The target is a PEGA domain protein from Calidithermus: MKRQPWFVLPVVFLLSLAGCAPTTRAPAAEPPSNPPPSFRLHVTNLCSFSVRVYLDGVARGSVTPNRSLRLEGITPGEHTLLAEGLGAGQGQRLERKWLFDQDREWTLCAR

The starting binder is a nanobody of 113 residues: DVQLQASGGGSVQAGGSLRLSCVASQNLGFIVFVGWYRQVPGSQRERVALIRSGRTEYAGSVEGRFTISRDNAKNSIYLQMNNLKPEDSAVYYCRALIDGDYWGQGTQVTVSS

Computed backbone of the complex, before any changes:
């Protein structure tokens, strides 16, 4: 009765190739281009209470009265901003959807 | 986004009353002030009534006759106008200063003698 020998050499043969060297697909070596544009948002809080600022649902920081917060690295396109009052401002909310094709400013409790 | 919709204008005889409403498209947080203005064609838009920091301010010509109020639960600002006079005839605009300056589209008030 014969063994089941092999199974077949192919198996080993194929493996010898470190062809699996994950040549890291690497890095999309697409032609290098200029760095993609990114924009800033300068948030100024003129309210009497502190404010938490969200970009696309992610908290980016808080800003005390008469201070500013700068958000950087905003990709081109539409983004949703949310300002949420803290402390004495609890329950205050303001939402904006803006197209970022330039740096922008946002003044809370405008004058 | 904040949009203001004014309504409640119409025609009324002198001595009559009207109530204007202004509905915001979202809860109004971060308010510096809200109020009502009016304009007669060919004239400057004039302030009628404001709410600022919980205090009311009125033009002298309407004090004692008009009442501004706000209902936060309804996102609404009201102007109760009593004892109307022909000189109250104008387009009435609501305004909110928040992170910017927002205006309603206006509602016509006409008071006939």

The site spans target strands and loops, chiefly C47, F49, V51, A83 to G85, Q92 to K97 and W106 to R111. The binder reaches it with F30 and V32 from CDR1, and L97, I98 and D99 from CDR3. Numbering is sequential along each chain and follows no antibody scheme.

All structures and binding outcomes here are computed predictions, not measurements. Each mutant is compared with the working design, the best one so far.

## Mutant 1: Q26R

Binder Q26, in CDR1, only grazes target E95 and R96. Built from the starting design, the Q26R mutant is predicted to be a much weaker binder. It has no reliable pose, though repulsion between the new arginine and target R96 is a plausible cause.

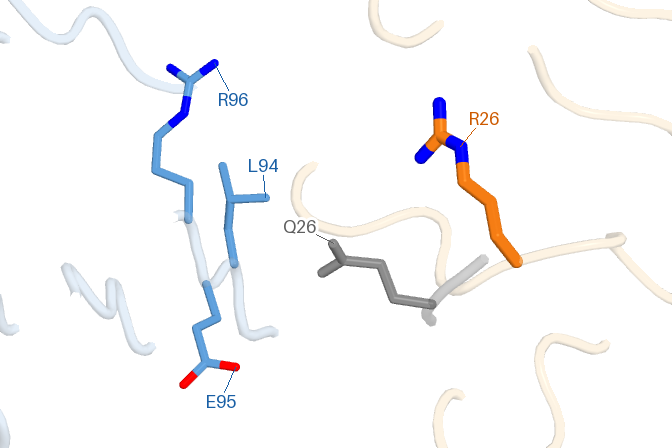
Q26R beside target L94, E95 and R96, with the old side chain gray, the new one orange and target residues blue. The close-ups each come from a single predicted structure, whose polar contacts are dashed; the text follows the consensus of the predictions, so the two can differ.

## Mutant 2: G29L

Binder G29, in CDR1, brushes target Q92 and R93. For G29L, the prediction is greatly weakened binding. No convincing placement emerges. Leucine may crowd the strand, or the loop may need glycine's flexibility.

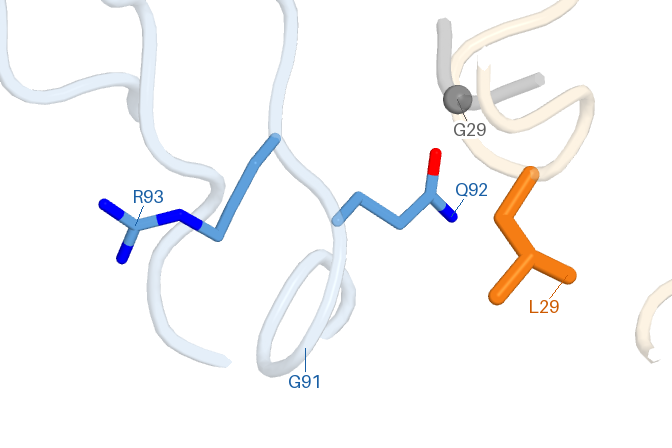
G29L beside target G91, Q92 and R93.

## Mutant 3: V32T

Binder V32, in CDR1, rests against target C109 and A110. V32T is predicted to stabilize the complex, and the mutant becomes the working design.

Threonine still touches A110 and adds hydrogen bonds to the backbone of both target residues, while binder F30 gains contact with target G85. Threonine is nearly the shape of valine, so it probably supplies a partner for exposed backbone groups without needing more room.

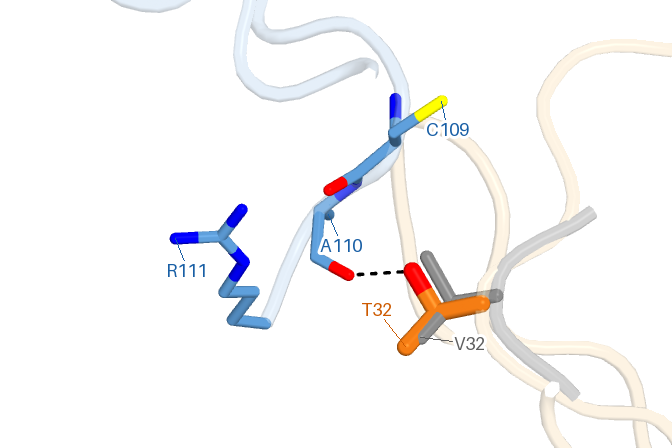
V32T beside target C109, A110 and R111.

## Mutant 4: Q26R+D99N

Binder Q26 now hydrogen-bonds to target R96 and the E95 backbone. In CDR3, D99 lies against target L94 and W106, hydrogen-bonds to W106 and forms a salt bridge with R96. The Q26R+D99N mutant is predicted to bind far more weakly, and its pose is uncertain. Asparagine lacks the charge for the salt bridge, but Q26R was already harmful alone, so the share due to D99N is unknown.

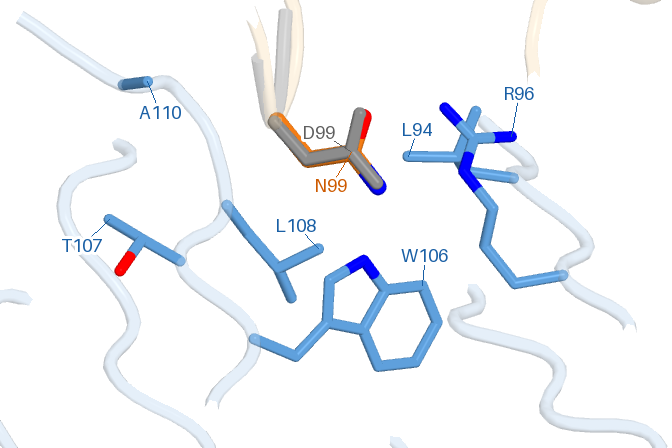
D99N laid onto the earlier pose, near target L94, R96 and W106.

## Mutant 5: D99Q+Y102L

Both CDR3 residues engage target R96, D99 through its salt bridge and Y102 through a hydrogen bond. With D99Q+Y102L, computed binding falls sharply, and no dependable pose remains. Removing two partners of the same arginine is a likely cause, although the swaps cannot be judged separately.

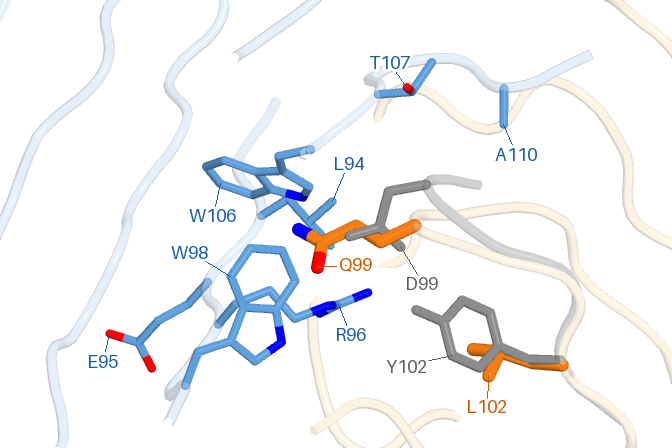
D99Q+Y102L laid onto the earlier pose, near target L94, R96 and W106.

## Mutant 6: T32L

Binder T32 touches target A110 and hydrogen-bonds to the backbone there and at C109. T32L strongly destabilizes the modelled complex.

Leucine contacts target C109, A110 and R111, but its side chain cannot form hydrogen bonds. Binder F30 also loses target E84 and G85, and binder L97 loses A110, suggesting that the extra bulk displaces its neighbors.

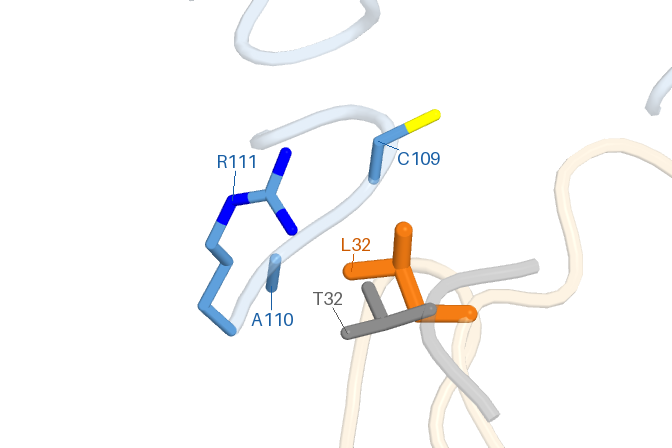
T32L beside target C109, A110 and R111.

## Mutant 7: T32D+I98F

Binder T32 bonds to the target backbone at C109 and A110, and I98 in CDR3 shares a backbone hydrogen bond with A110. The T32D+I98F mutant is predicted to be by far the weaker binder. It cannot be placed reliably. A charge beside backbone carbonyls, an oversized ring, or both could be responsible.

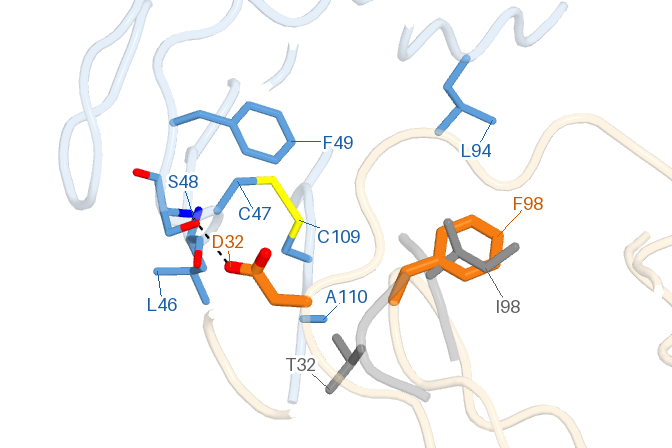
T32D+I98F near target C47, F49, L94, C109 and A110.

## Mutant 8: T32M

This swap replaces binder T32, the hydrogen-bond partner of target C109 and A110, with flexible methionine. Predicted binding is much weaker than for the working design.

Methionine touches only C109. Binder V2 and Q26 gain packing against target R96, while Y102 loses its hydrogen bond to it. As with leucine, a longer nonpolar chain seems a poor substitute for a compact one bearing a hydroxyl.

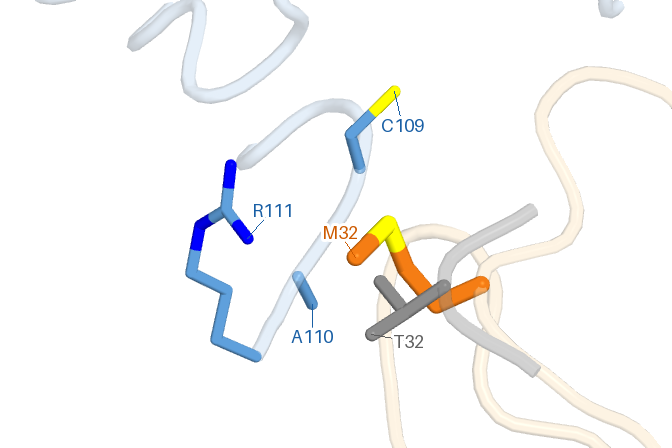
T32M beside target C109, A110 and R111.

## Mutant 9: D99H

Binder D99 sits against target L94 and bonds to R96 and W106. D99H is predicted to destabilize the complex severely, leaving no trustworthy pose. This swap isolates the position, and together with the asparagine and glutamine mutants it suggests that a short acidic side chain matters here.

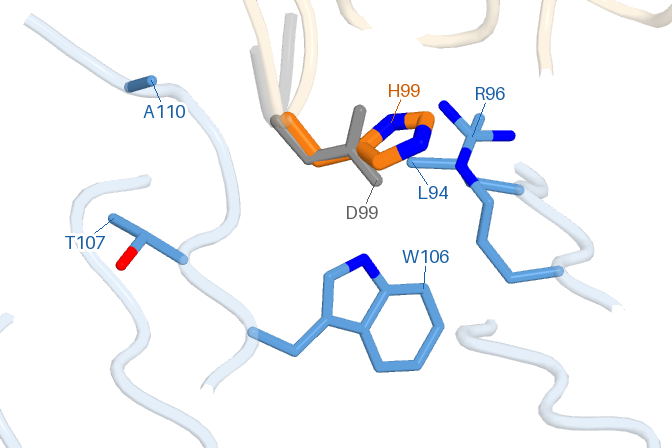
D99H laid onto the earlier pose, near target L94, R96 and W106.

## Mutant 10: F30Y

Binder F30 fills a largely nonpolar pocket whose lining includes target C47, F49, V51, A83, L94 and C109. The F30Y mutant is expected to bind much more weakly.

Tyrosine hydrogen-bonds to the target backbone at A83, G85 and Q92 but loses packing, including against C47, V51 and C109. Bonds elsewhere in the interface also rearrange. The hydroxyl probably shifts the ring, at a cost the new hydrogen bonds do not repay.

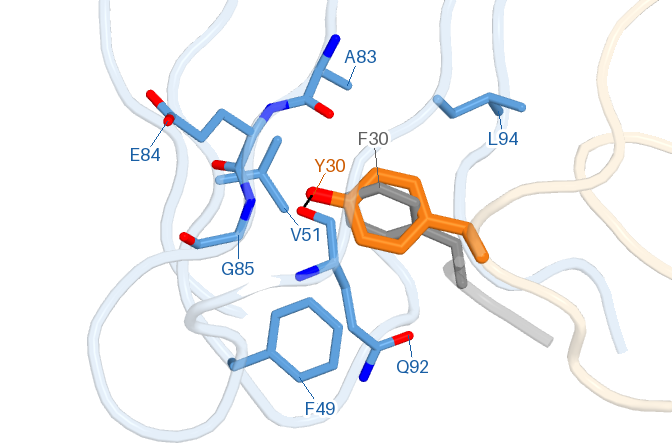
F30Y among target F49, V51, A83, G85, Q92 and L94.

## Mutant 11: Y102W

Binder Y102 hydrogen-bonds to target R96. For Y102W, the prediction is a large loss of binding. Tryptophan makes no lasting target contact, and binder T32 loses its bond to target C109. The tyrosine hydroxyl may be what suits this position.

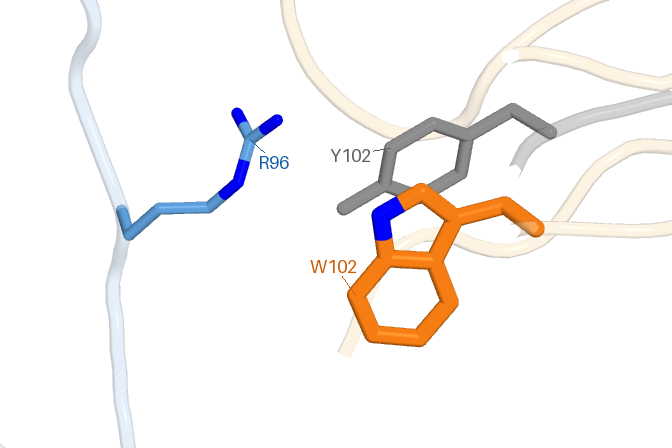
Y102W beside target R96.

## Mutant 12: G29P+Y102W

Binder G29 skims target Q92 to L94, while Y102 bonds to R96. G29P+Y102W greatly destabilizes the predicted complex.

Proline only brushes Q92. Tryptophan now lies against R96, and binder D1 gains a salt bridge to that arginine. However, binder F30 loses target V51 and E84, and T32 loses its C109 bond. Proline may distort CDR1, but Y102W is damaging even without it.

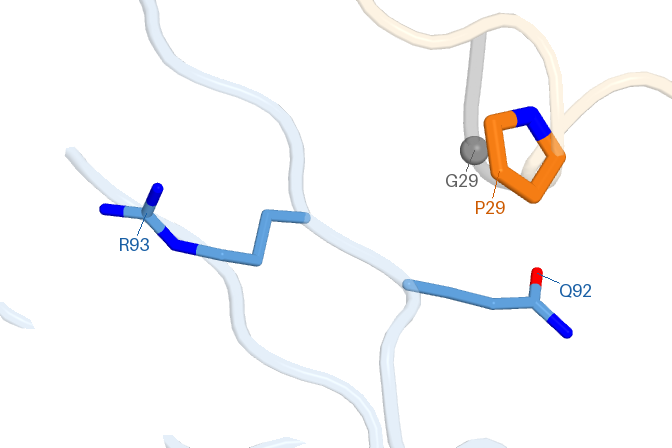
G29P beside target Q92 and R93.

## Mutant 13: D101S

Binder D101, in CDR3, has no persistent contact with the target. The D101S mutant is predicted to be the stronger binder, so the working design now carries V32T+D101S.

Serine makes no lasting contact either. Elsewhere, binder framework residue D1 gains packing and a salt bridge with target R96, while T32 loses its C109 bond, which therefore seems dispensable. The benefit is probably indirect: removing one acid may let another approach R96.

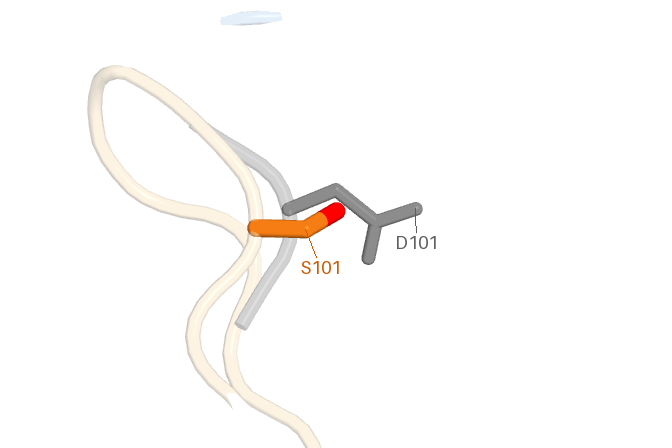
D101S, with no target residue close enough to draw.

## Mutant 14: F30I

Binder F30 occupies its pocket and makes a backbone hydrogen bond to target Q92. With F30I, predicted binding drops steeply, and no reliable pose is found. Isoleucine is also hydrophobic, but its shorter, branched shape probably cannot fill the space as a flat ring does.

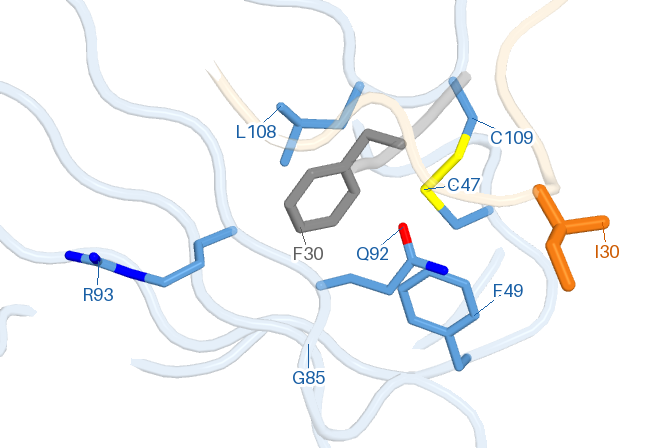
F30I laid onto the earlier pose, near target C47, F49, Q92 and C109.

## Mutant 15: L28K

Binder L28, in CDR1, makes no consistent target contact. L28K is predicted to destabilize the complex greatly, and the pose becomes uncertain. The contacts do not explain this, though leucine may support the loop that presents F30.

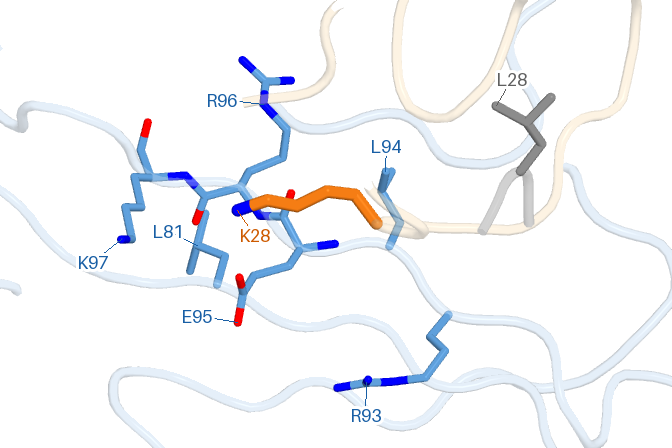
L28K laid onto the earlier pose, near target L81 and R93 to K97.

## Mutant 16: S53D+L97F

Binder S53, in CDR2, has no stable target contact, while L97 in CDR3 leans on target A110 and R111. The S53D+L97F mutant is predicted to be the weaker binder.

Aspartate gains no contact and phenylalanine keeps leucine's partners, but binder I98 loses a backbone hydrogen bond to target C109. The ring may nudge CDR3, although neither swap is tested alone.

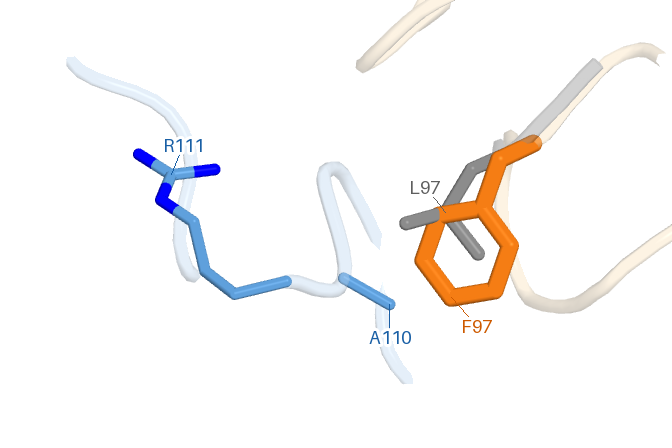
L97F beside target A110 and R111.

## Mutant 17: I98V+G100Q

In CDR3, binder I98 touches target L94 and shares backbone hydrogen bonds with C109 and A110, while G100 grazes A110. For I98V+G100Q, predicted binding improves, and both swaps join the working design.

Valine keeps the L94 contact and the A110 bond, but not the C109 bond. Glutamine only brushes target R96 and A110. These contacts do not explain the gain, and neither swap can take sole credit.

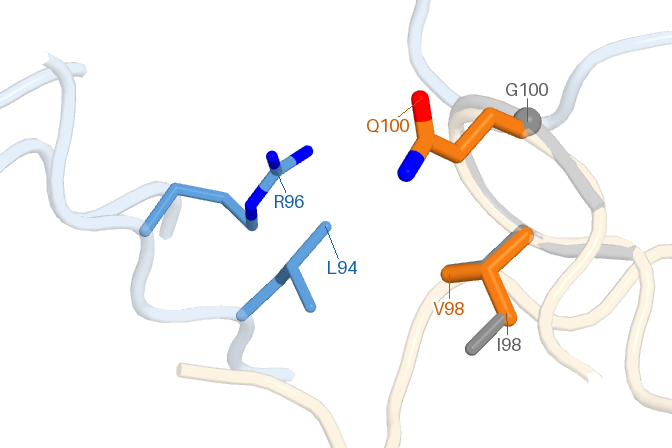
I98V+G100Q beside target L94 and R96.

## The resulting design

The best design carries V32T+I98V+G100Q+D101S and is predicted to bind far better than the start, with a confidently modelled interface.

Its sequence is: DVQLQASGGGSVQAGGSLRLSCVASQNLGFITFVGWYRQVPGSQRERVALIRSGRTEYAGSVEGRFTISRDNAKNSIYLQMNNLKPEDSAVYYCRALVDQSYWGQGTQVTVSS

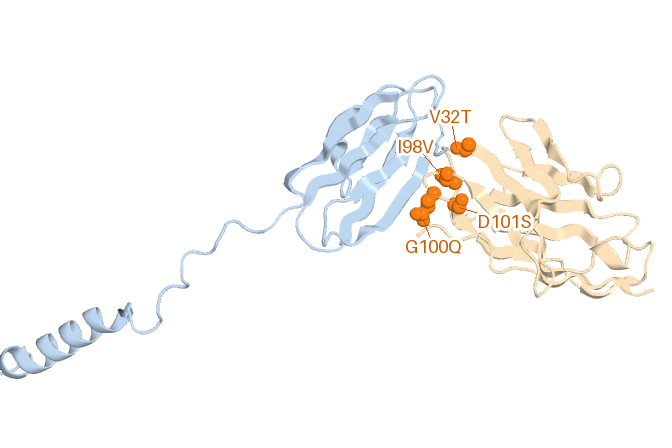
The final complex, with the target pale blue, the binder pale orange and side chains that differ from the start as orange spheres.

## What this target wants

The predictions favor two anchors on the binder: phenylalanine at 30 for the nonpolar pocket, and aspartate at 99 for target R96 and W106. Around them, binder Q26 bonds to the target E95 backbone, while Y102 and D1 engage R96.

Near target A110, they favor compact threonine at binder position 32, with aliphatic side chains at 97 and 98 and a backbone hydrogen bond from 98. Serine is preferred to aspartate at 101, and V98 with Q100 is favored as a pair.

On the binder, the predictions argue against long nonpolar side chains at 32, tyrosine or isoleucine at 30, leucine at 29, positive charge at 26 or 28, tryptophan at 102, and loss of the acid at 99.